The surface covered by this nanobody lay on FabZ, the 3-hydroxyacyl-[acyl-carrier-protein] dehydratase of Xanthomonas campestris pv. campestris. It comprised an extended segment near the N-terminus, a strand and turn bearing acidic residues, and a largely hydrophobic patch where the end of a helix met a neighboring strand. All structures and binding outcomes described here were computed, and none was tested experimentally.

Target sequence: MSHPIYELPIDVNQIQTLIPHRYPFLLIDRVIELDLEAKRIVGQKNVTINEPFFQGHFPTRPVMPGVLIIEALAQAGGVMTQLGLGRDALSKLFYMVKVDNARFNKQVVPGDVLILEVQMKRLIRNMGCYYGEAKVNGEIVASAEVMCAGARE

Starting nanobody (VHH) sequence: EVQLVESGGGLVQPGGSLTLSCAASGFTLSGYGNAWYRQAPGKKRELVAYIYLEDLILYMKSVKGRFTISRDNAKNSVYLQMNSLRAEDTAVYYCAAIPFGAFLSYWGQGTLVTVSS

The two are predicted to dock like this:
């Protein structure tokens, strides 16, 4: 019997065993910090000129869409929950159902390293509530409360 | 009544080996994620190894290949086999049972591992 083995920093190959997101919608390059007791994860996304969304957002001035920053925070939350509960159906909270108190403080541009700090606030049945802060160079560029649910009913 | 008790710490030379044990009483370990954390003086407590059910094991990068976490459900115990020990592995090692959902985590009192030549 073989167990999946993960090591910090968790790389993109291992992230793809934990969440179903793939190019062009996988928005986490690695997990750099994890504390399952505190229910906290820190992910990293390197934002490059090669991101497919810069083609349309905007053709003359590349800026990462704020909604994709929120999606990246949710993906980090999903990775943490998958690691904390194992890979059963109760841990597959991949459907974003609510976003509250979203703030977009600074633009994110090619060359930025996006740090995704996510704290689990609540886990009830098949629903997880996270608070996330995205940072560049230590400054908050976006934050939100995100609620994700599984398909299990 | 609920208790986690670590044992097996001690003084060991670099390159040596040590097995940490953690026995649970008052509850069943297999219903939780089981983890070893460590804390060196002046540093934050850090996750070393984690095992949840038979499906998932996680190691910090600096210990992968050297440390092995395992669980014996019949003995209600979790273990950390530490090989090829280094000076930077010196820390107090804590066993934890982690209910990722809503319950409080259970912690042992810690066992000191000193790696010194």
């Amino acid at each position: 019997m073989s167990h999946p083995i993960y090591e910090l920093p968790i790389d993109v190959n291992q992230i793809q065993t934990l969440i179903p997101h793939r190019y062009p919608f996988l928005l986490i390059d690695r997990v750099i910090e994890l504390d399952l007791e505190a229910k906290r994860i820190v992910g990293q996304k390197n934002v490059t000129i090669n991101e497919p969304f810069f083609q349309g957002h905007f053709p003359t001035r590349p800026v990462m869409p704020g909604v994709l920053i929120i999606e990246a925070l949710a993906q980090a939350g999903g990775v943490m929950t998958q690691l904390g509960l194992g890979r059963d159906a109760l841990s597959k909270l991949f459907y974003m159902v609510k976003v509250d108190n979203a703030r977009f403080n600074k633009q994110v541009v090619p060359g930025d390293v996006l740090i995704l700090e996510v704290q689990m606030k609540r886990l009830i049945r098949n629903m997880g509530c996270y608070y996330g802060e995205a940072k560049v160079n230590g400054e908050i560029v976006a934050s939100a409360e995100v609620m994700c649910a599984g398909a299990r009913e | 009544e609920v208790q986690l008790v670590e044992s097996g710490g001690g003084l060991v030379q670099p390159g040596g080996s040590l097995t940490l044990s953690c026995a649970a009483s008052g509850f069943t370990l297999s219903g939780y994620g089981n983890a070893w954390y460590r804390q060196a003086p002046g540093k934050k407590r850090e996750l070393v190894a984690y095992i949840y059910l038979e499906d998932l094991i996680l190691y910090m990068k600096s210990v992968k290949g050297r440390f092995t976490i395992s669980r014996d459900n019949a003995k209600n115990s979790v273990y950390l086999q530490m090989n090829s020990l280094r000076a930077e592995d010196t820390a107090v090692y804590y066993c934890a049972a982690i209910p990722f959902g809503a319950f409080l985590s259970y912690w042992g009192q810690g066992t000191l591992v000193t790696v010194s030549s």

Residues were numbered sequentially along each chain, without an antibody numbering scheme. In the starting model, the binder's CDR2 formed backbone hydrogen bonds with target Pro4, Tyr6 and Leu8, its framework met target Glu7, Asp35 and Glu37, and its CDR3 reached the hydrophobic patch. Each design was made from and compared with the baseline, meaning the best sequence up to that point.

## Design 1: position 101

Proline in place of Gly101, in CDR3, gave a predicted gain. The glycine had only grazed target Lys39 and Leu123, whereas the proline rested against target Leu85 and Leu123. The backbone of binder Ala102 also acquired a hydrogen bond to target Lys39, although binder Tyr50 lost its bond to the backbone of target Gly84. The ring probably helped by covering the leucines with nonpolar surface and stiffening the loop. This design became the baseline.

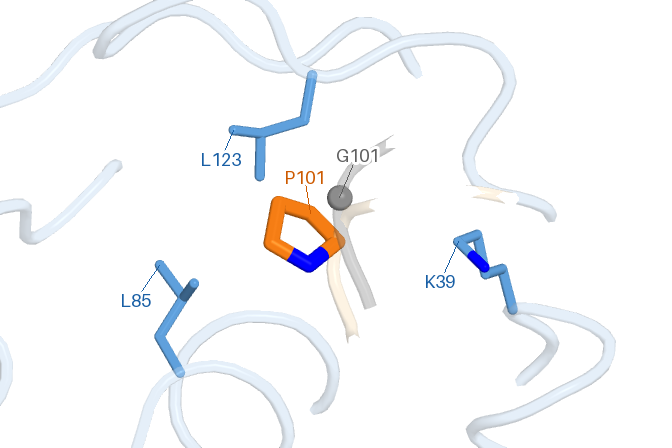
Proline in place of Gly101 beside target Lys39, Leu85 and Leu123, with the old residue in gray, the new one in orange and target residues in blue. Each close-up shows one of several predicted models, with close polar atoms joined by dashes; the text follows the consensus of the predictions, so the two can differ.

## Design 2: position 55

Glycine in place of Asp55, in CDR2, left predicted affinity about the same. The aspartate had formed a salt bridge with target Arg87, while the glycine made only glancing contact with target His3 and Pro4. Either the bridge was worth little, as is common for solvent-exposed ion pairs, or a new hydrogen bond from binder Tyr50 to target Asp35 offset its loss. Asp55 was retained.

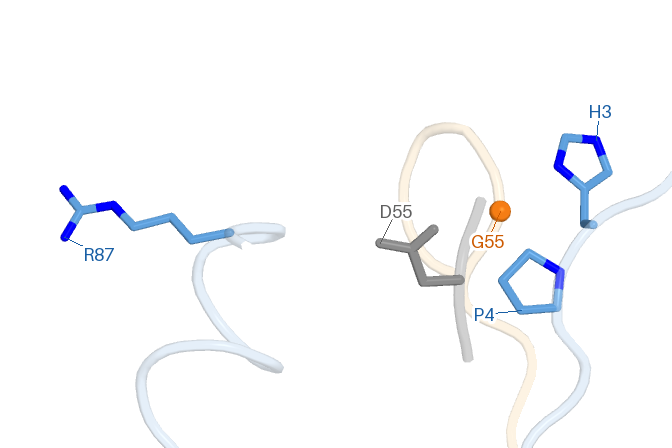
Glycine in place of Asp55, with target His3, Pro4 and Arg87.

## Design 3: position 54

With asparagine in place of Glu54, in CDR2, the modelled interaction got stronger. The glutamate had lain against target His3 and hydrogen-bonded to it, but the shorter asparagine scarcely reached target His3 and Pro4. The contacts therefore did not explain the result, although removing a negative charge may have contributed. Asn54 was carried forward.

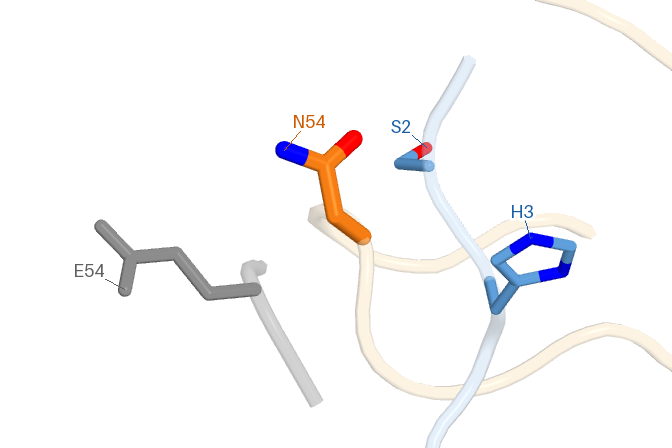
Asparagine in place of Glu54, with target Ser2 and His3.

## Design 4: position 56

Methionine in place of Leu56, in CDR2, was computed to be probably unfavorable. The leucine had contacted target Tyr6 and Leu34. The methionine kept the tyrosine contact and met target Pro4 and Leu83, while binder Asn54 gained hydrogen bonds to target His3 and Gly86. These contacts offered no clear reason for a loss, though a more flexible side chain may cost more to hold in place. The baseline kept Leu56.

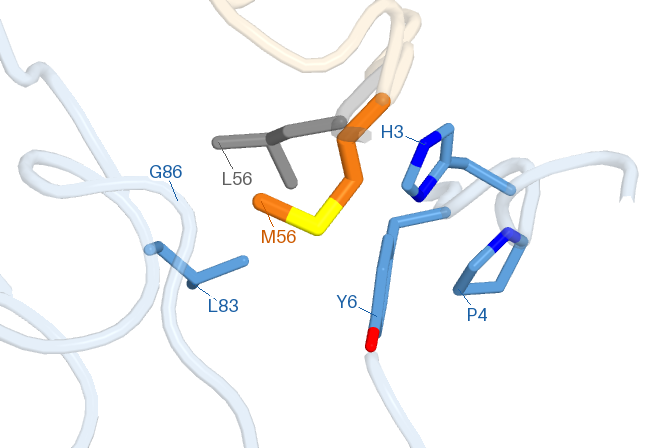
Methionine in place of Leu56, with the old binder superimposed on the new pose beside target His3, Pro4, Tyr6, Leu83 and Gly86.

## Design 5: positions 32 and 34

Phenylalanine in place of Tyr32, together with valine in place of Asn34, raised predicted affinity. Neither CDR1 position held a consistent contact with the target before or after. Elsewhere, binder Tyr52 settled against target Leu85 and Gly86, and binder Tyr59 gained a backbone hydrogen bond with target Leu8. The more hydrophobic pair may have acted indirectly through the nanobody's own packing, but their contributions could not be separated. Both entered the baseline.

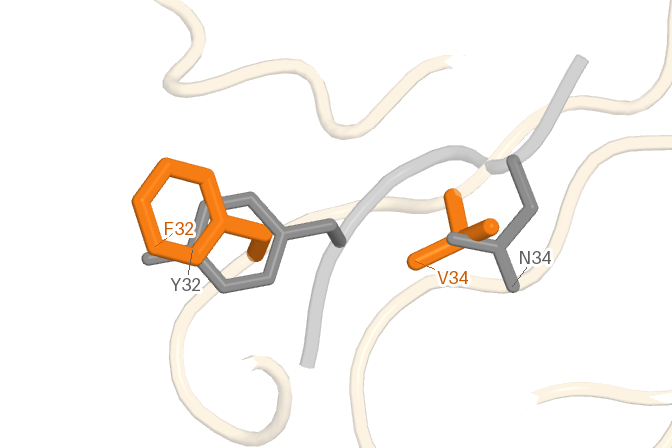
Phenylalanine in place of Tyr32 and valine in place of Asn34, with no target residue near enough to be drawn.

## Design 6: position 104

Isoleucine in place of Leu104, in CDR3, brought a predicted loss. Neither isomer steadily engaged the target. Binder Leu56 exchanged target Leu83 for Pro4, and binder Ile57 parted from target Ile5. Binder Lys44 formed a salt bridge with target Glu33 but also approached the like charge of target Arg40. Branching closer to the backbone may have altered the loop and shifted the binder's fit. The substitution was not kept.

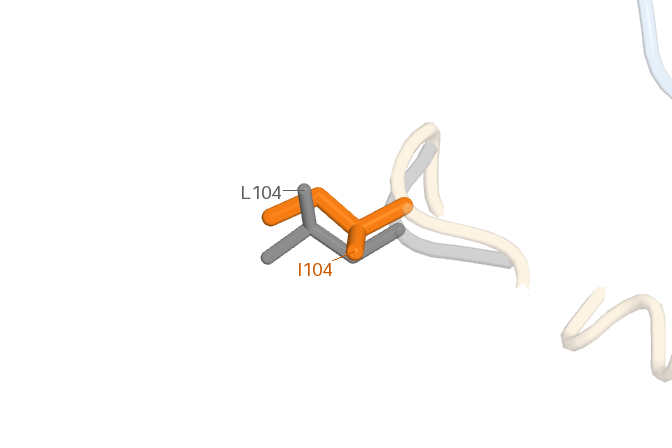
Isoleucine in place of Leu104, with no target residue close enough to appear.

## Design 7: position 52

Phenylalanine in place of Tyr52, in CDR2, was predicted to be tolerated, with essentially no net change. The tyrosine had leaned on target Leu85 and Gly86, whereas the phenylalanine lay against target Leu36 and Leu83. Binder Tyr50 gained contacts with target Leu34 and Asp35, but binder Leu56 and Ile57 lost theirs with target Leu83 and Ile5, respectively. The exchange appeared even, suggesting that the hydroxyl mattered little. The baseline was unchanged.

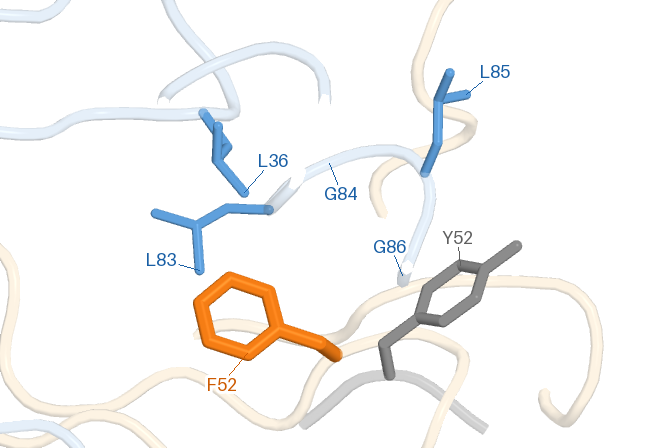
Phenylalanine in place of Tyr52, with target Leu36 and Leu83 through Gly86.

## Design 8: position 52

Alanine in place of Tyr52 produced a large predicted gain. The ring's contacts with target Leu85 and Gly86 gave way to a methyl group that merely brushed target Leu83, Gly84 and Gly86. However, binder Tyr50 now sat against target Gly84 and hydrogen-bonded to its backbone, and binder Leu58 reached target Ile10, although binder Ile57 left target Ile5. Since phenylalanine had made no difference, the likely obstacle was aromatic bulk, whose removal may have let neighboring residues seat better at the helix end. Ala52 joined the baseline.

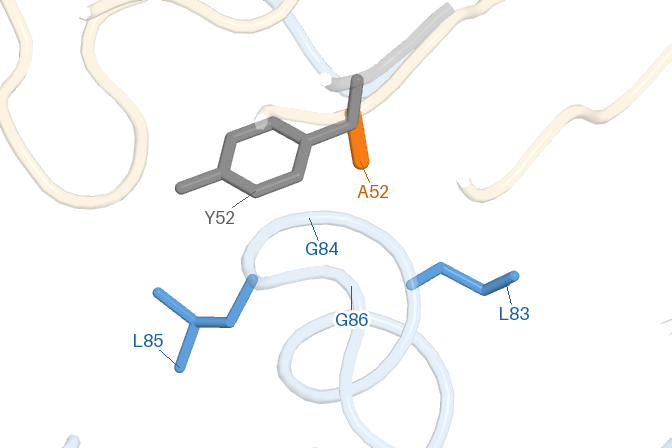
Alanine in place of Tyr52, with target Leu83, Gly84, Leu85 and Gly86.

## Design 9: position 104

On the baseline containing Ala52, isoleucine in place of Leu104 made the modelled interaction slightly weaker. Again, neither residue had a lasting target contact. The adjacent binder Phe103 lost touch with target Arg122, while binder Lys64 came against target Ile5. The preference for leucine in both backgrounds suggested an indirect role in shaping CDR3, and Leu104 stayed.

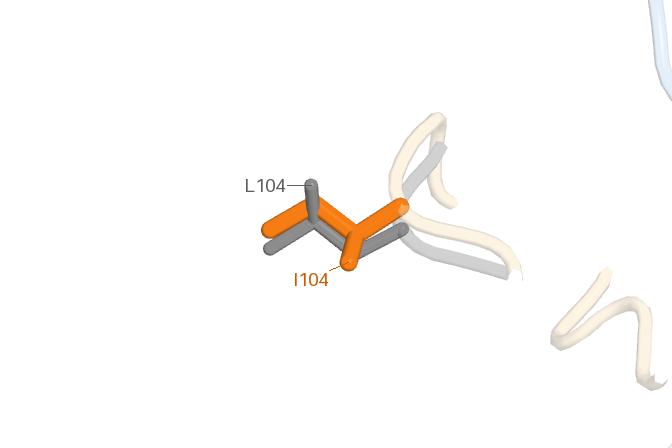
Isoleucine in place of Leu104, with no target residue within drawing distance.

## Design 10: positions 56 and 100

Asparagine in place of Leu56, combined with glutamate in place of Phe100, was predicted to be severely damaging. In CDR3, the phenylalanine had nestled among target Lys39, Met80, Thr81, Gly84, Leu85 and Met120. The glutamate abandoned these for target Gly86 and sat near the negative charge of target Asp88. In CDR2, the leucine had contacted target His3, Tyr6 and Gly86, while the asparagine met target Pro4, Tyr6 and Leu83 and hydrogen-bonded to the backbone of target Gln82 and Leu83. Binder Tyr37 also lost contacts with target Asp35 and Glu37.

Vacating the hydrophobic patch was a plausible cause, but neither substitution was examined alone, so the loss could not be assigned to one. Neither was carried forward.

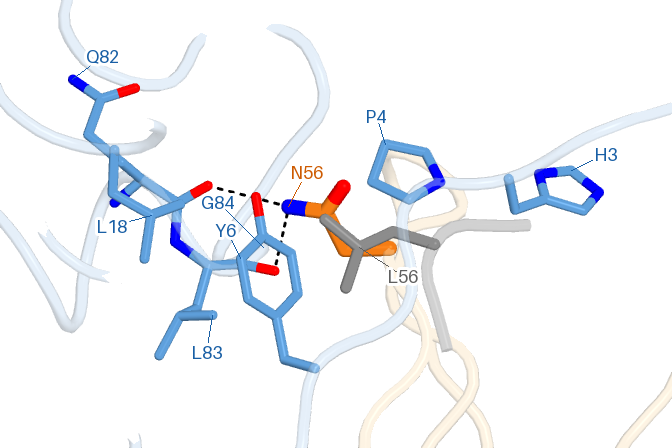
Asparagine in place of Leu56, with target residues including Pro4, Tyr6, Gln82 and Leu83.

## Design 11: positions 102 and 105

With glutamate in place of Ala102 and lysine in place of Ser105, both in CDR3, predicted affinity was lower. The glutamate preserved alanine's backbone hydrogen bond to target Lys39 and added contact with target Leu123. The lysine replaced serine's hydrogen bond to target Glu37 with a salt bridge, and binder Arg45 paired with the same residue. Meanwhile, binder Tyr50 lost its packing against target Gly84. The new ion pairs may not have repaid the cost of stripping water from charged groups, though the individual effects remained unresolved. The baseline stood.

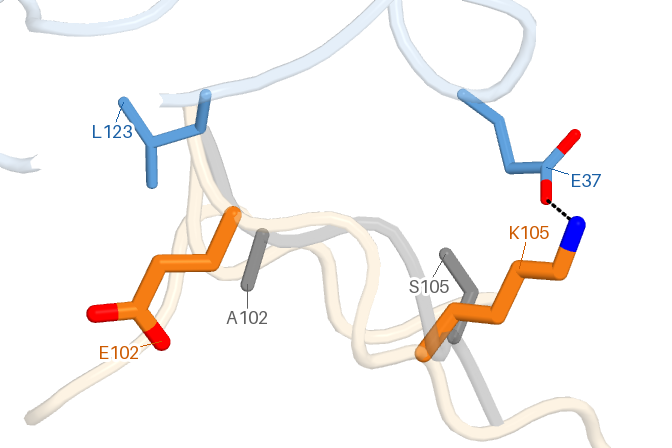
Glutamate in place of Ala102 and lysine in place of Ser105, with target Glu37 and Leu123.

## Design 12: position 54

Aspartate in place of Asn54 was computed to be slightly unfavorable. In this baseline, the asparagine hydrogen-bonded to target His3 and the backbone of target Gly86. The aspartate bonded to that histidine through its own backbone, and also to the backbone of target Arg87 and Asp88, but it placed its charge near the Asp88 carboxylate. Glutamate had also fared worse than asparagine, consistent with a penalty for negative charge at this position. Asn54 remained.

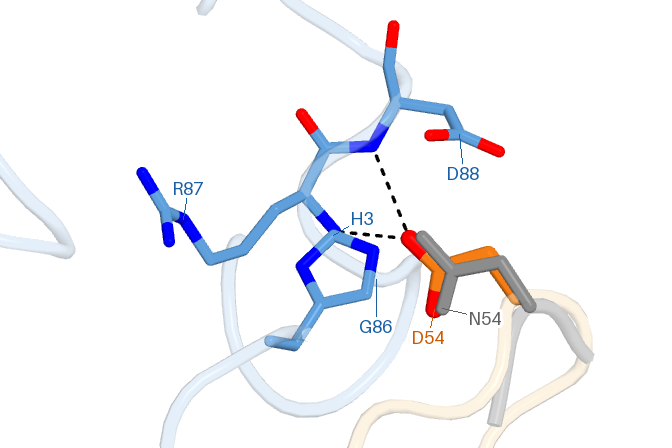
Aspartate in place of Asn54, with target His3, Gly86, Arg87 and Asp88.

## Design 13: position 102

Serine in place of Ala102 made no appreciable difference to the modelled interaction. The hydrogen bond to target Lys39 persisted, as it had with glutamate, presumably because it came from the backbone. Binder Lys44 gained a salt bridge with target Glu33, and binder Phe103 lost contact with target Arg122. The baseline retained Ala102.

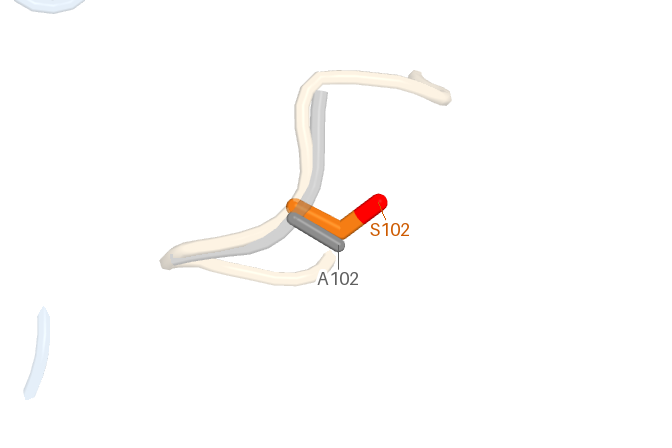
Serine in place of Ala102, with no target residue near enough to be shown.

## Design 14: position 99

Aspartate in place of Pro99, in CDR3, was predicted to be slightly advantageous. Neither residue made a persistent target contact. Nearby, binder Phe100 gained contact with target Leu36 and Leu123, and binder Phe103 also reached Leu123. In exchange, binder Ala102 lost its hydrogen bond to target Lys39, and binder Tyr50 its packing against target Gly84. Releasing proline's backbone constraint may have let the phenylalanines settle more fully on the patch. Asp99 was kept.

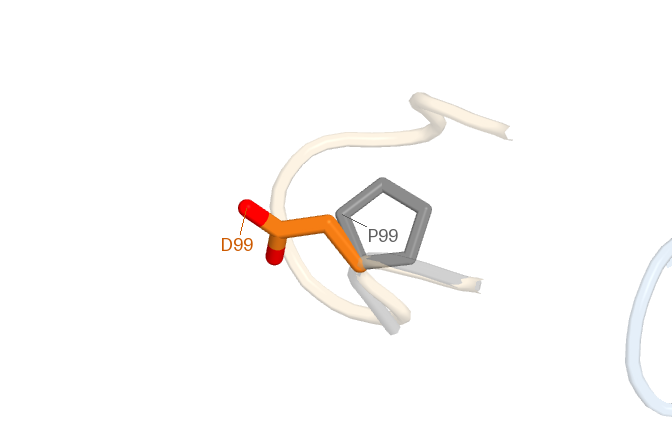
Aspartate in place of Pro99, with no target residue close enough to be drawn.

## The resulting interface

Design 14 was the best overall, with a confidently modelled interface and far higher predicted affinity than the start. The retained substitutions gave it Phe32, Val34, Ala52, Asn54, Asp99 and Pro101.

Final sequence: EVQLVESGGGLVQPGGSLTLSCAASGFTLSGFGVAWYRQAPGKKRELVAYIALNDLILYMKSVKGRFTISRDNAKNSVYLQMNSLRAEDTAVYYCAAIDFPAFLSYWGQGTLVTVSS

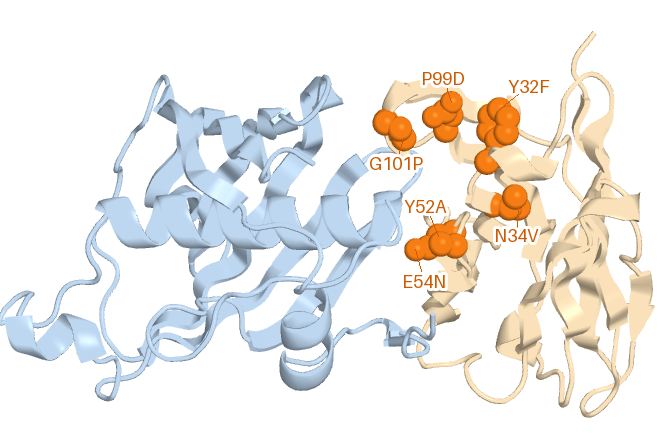
The whole final complex, with the target in pale blue, the binder in pale orange and side chains that differ from the start as orange spheres.

The predictions favored a binder that covered the target's hydrophobic patch with nonpolar rings. Binder Phe100 lay among target Leu36, Met80, Leu85, Met120 and Leu123, supported by binder Pro101 and Phe103. Along the target's N-terminal segment, binder Ile57 and Tyr59 supplied backbone pairing, Leu56 and Leu58 supplied aliphatic packing, and Lys64 formed a salt bridge with target Glu7. Neutral hydrogen-bonding side chains served elsewhere: binder Tyr37 and Ser105 at the acidic turn around target Asp35 and Glu37, and binder Tyr50 at the backbone of target Gly84.

Near the helix end, the predictions favored a small side chain at binder position 52 and a neutral amide at 54, while away from direct contact they favored Phe32 with Val34, Leu104 and, slightly, Asp99. Glycine at binder position 55 and serine at 102 were tolerated. The models argued against an aromatic ring at 52, an acid at 54, isoleucine at 104 and probably methionine at 56. They also disfavored Glu102 with Lys105 and, most strongly, the joint replacement of the binder's hydrophobic Leu56 and Phe100 by asparagine and glutamate.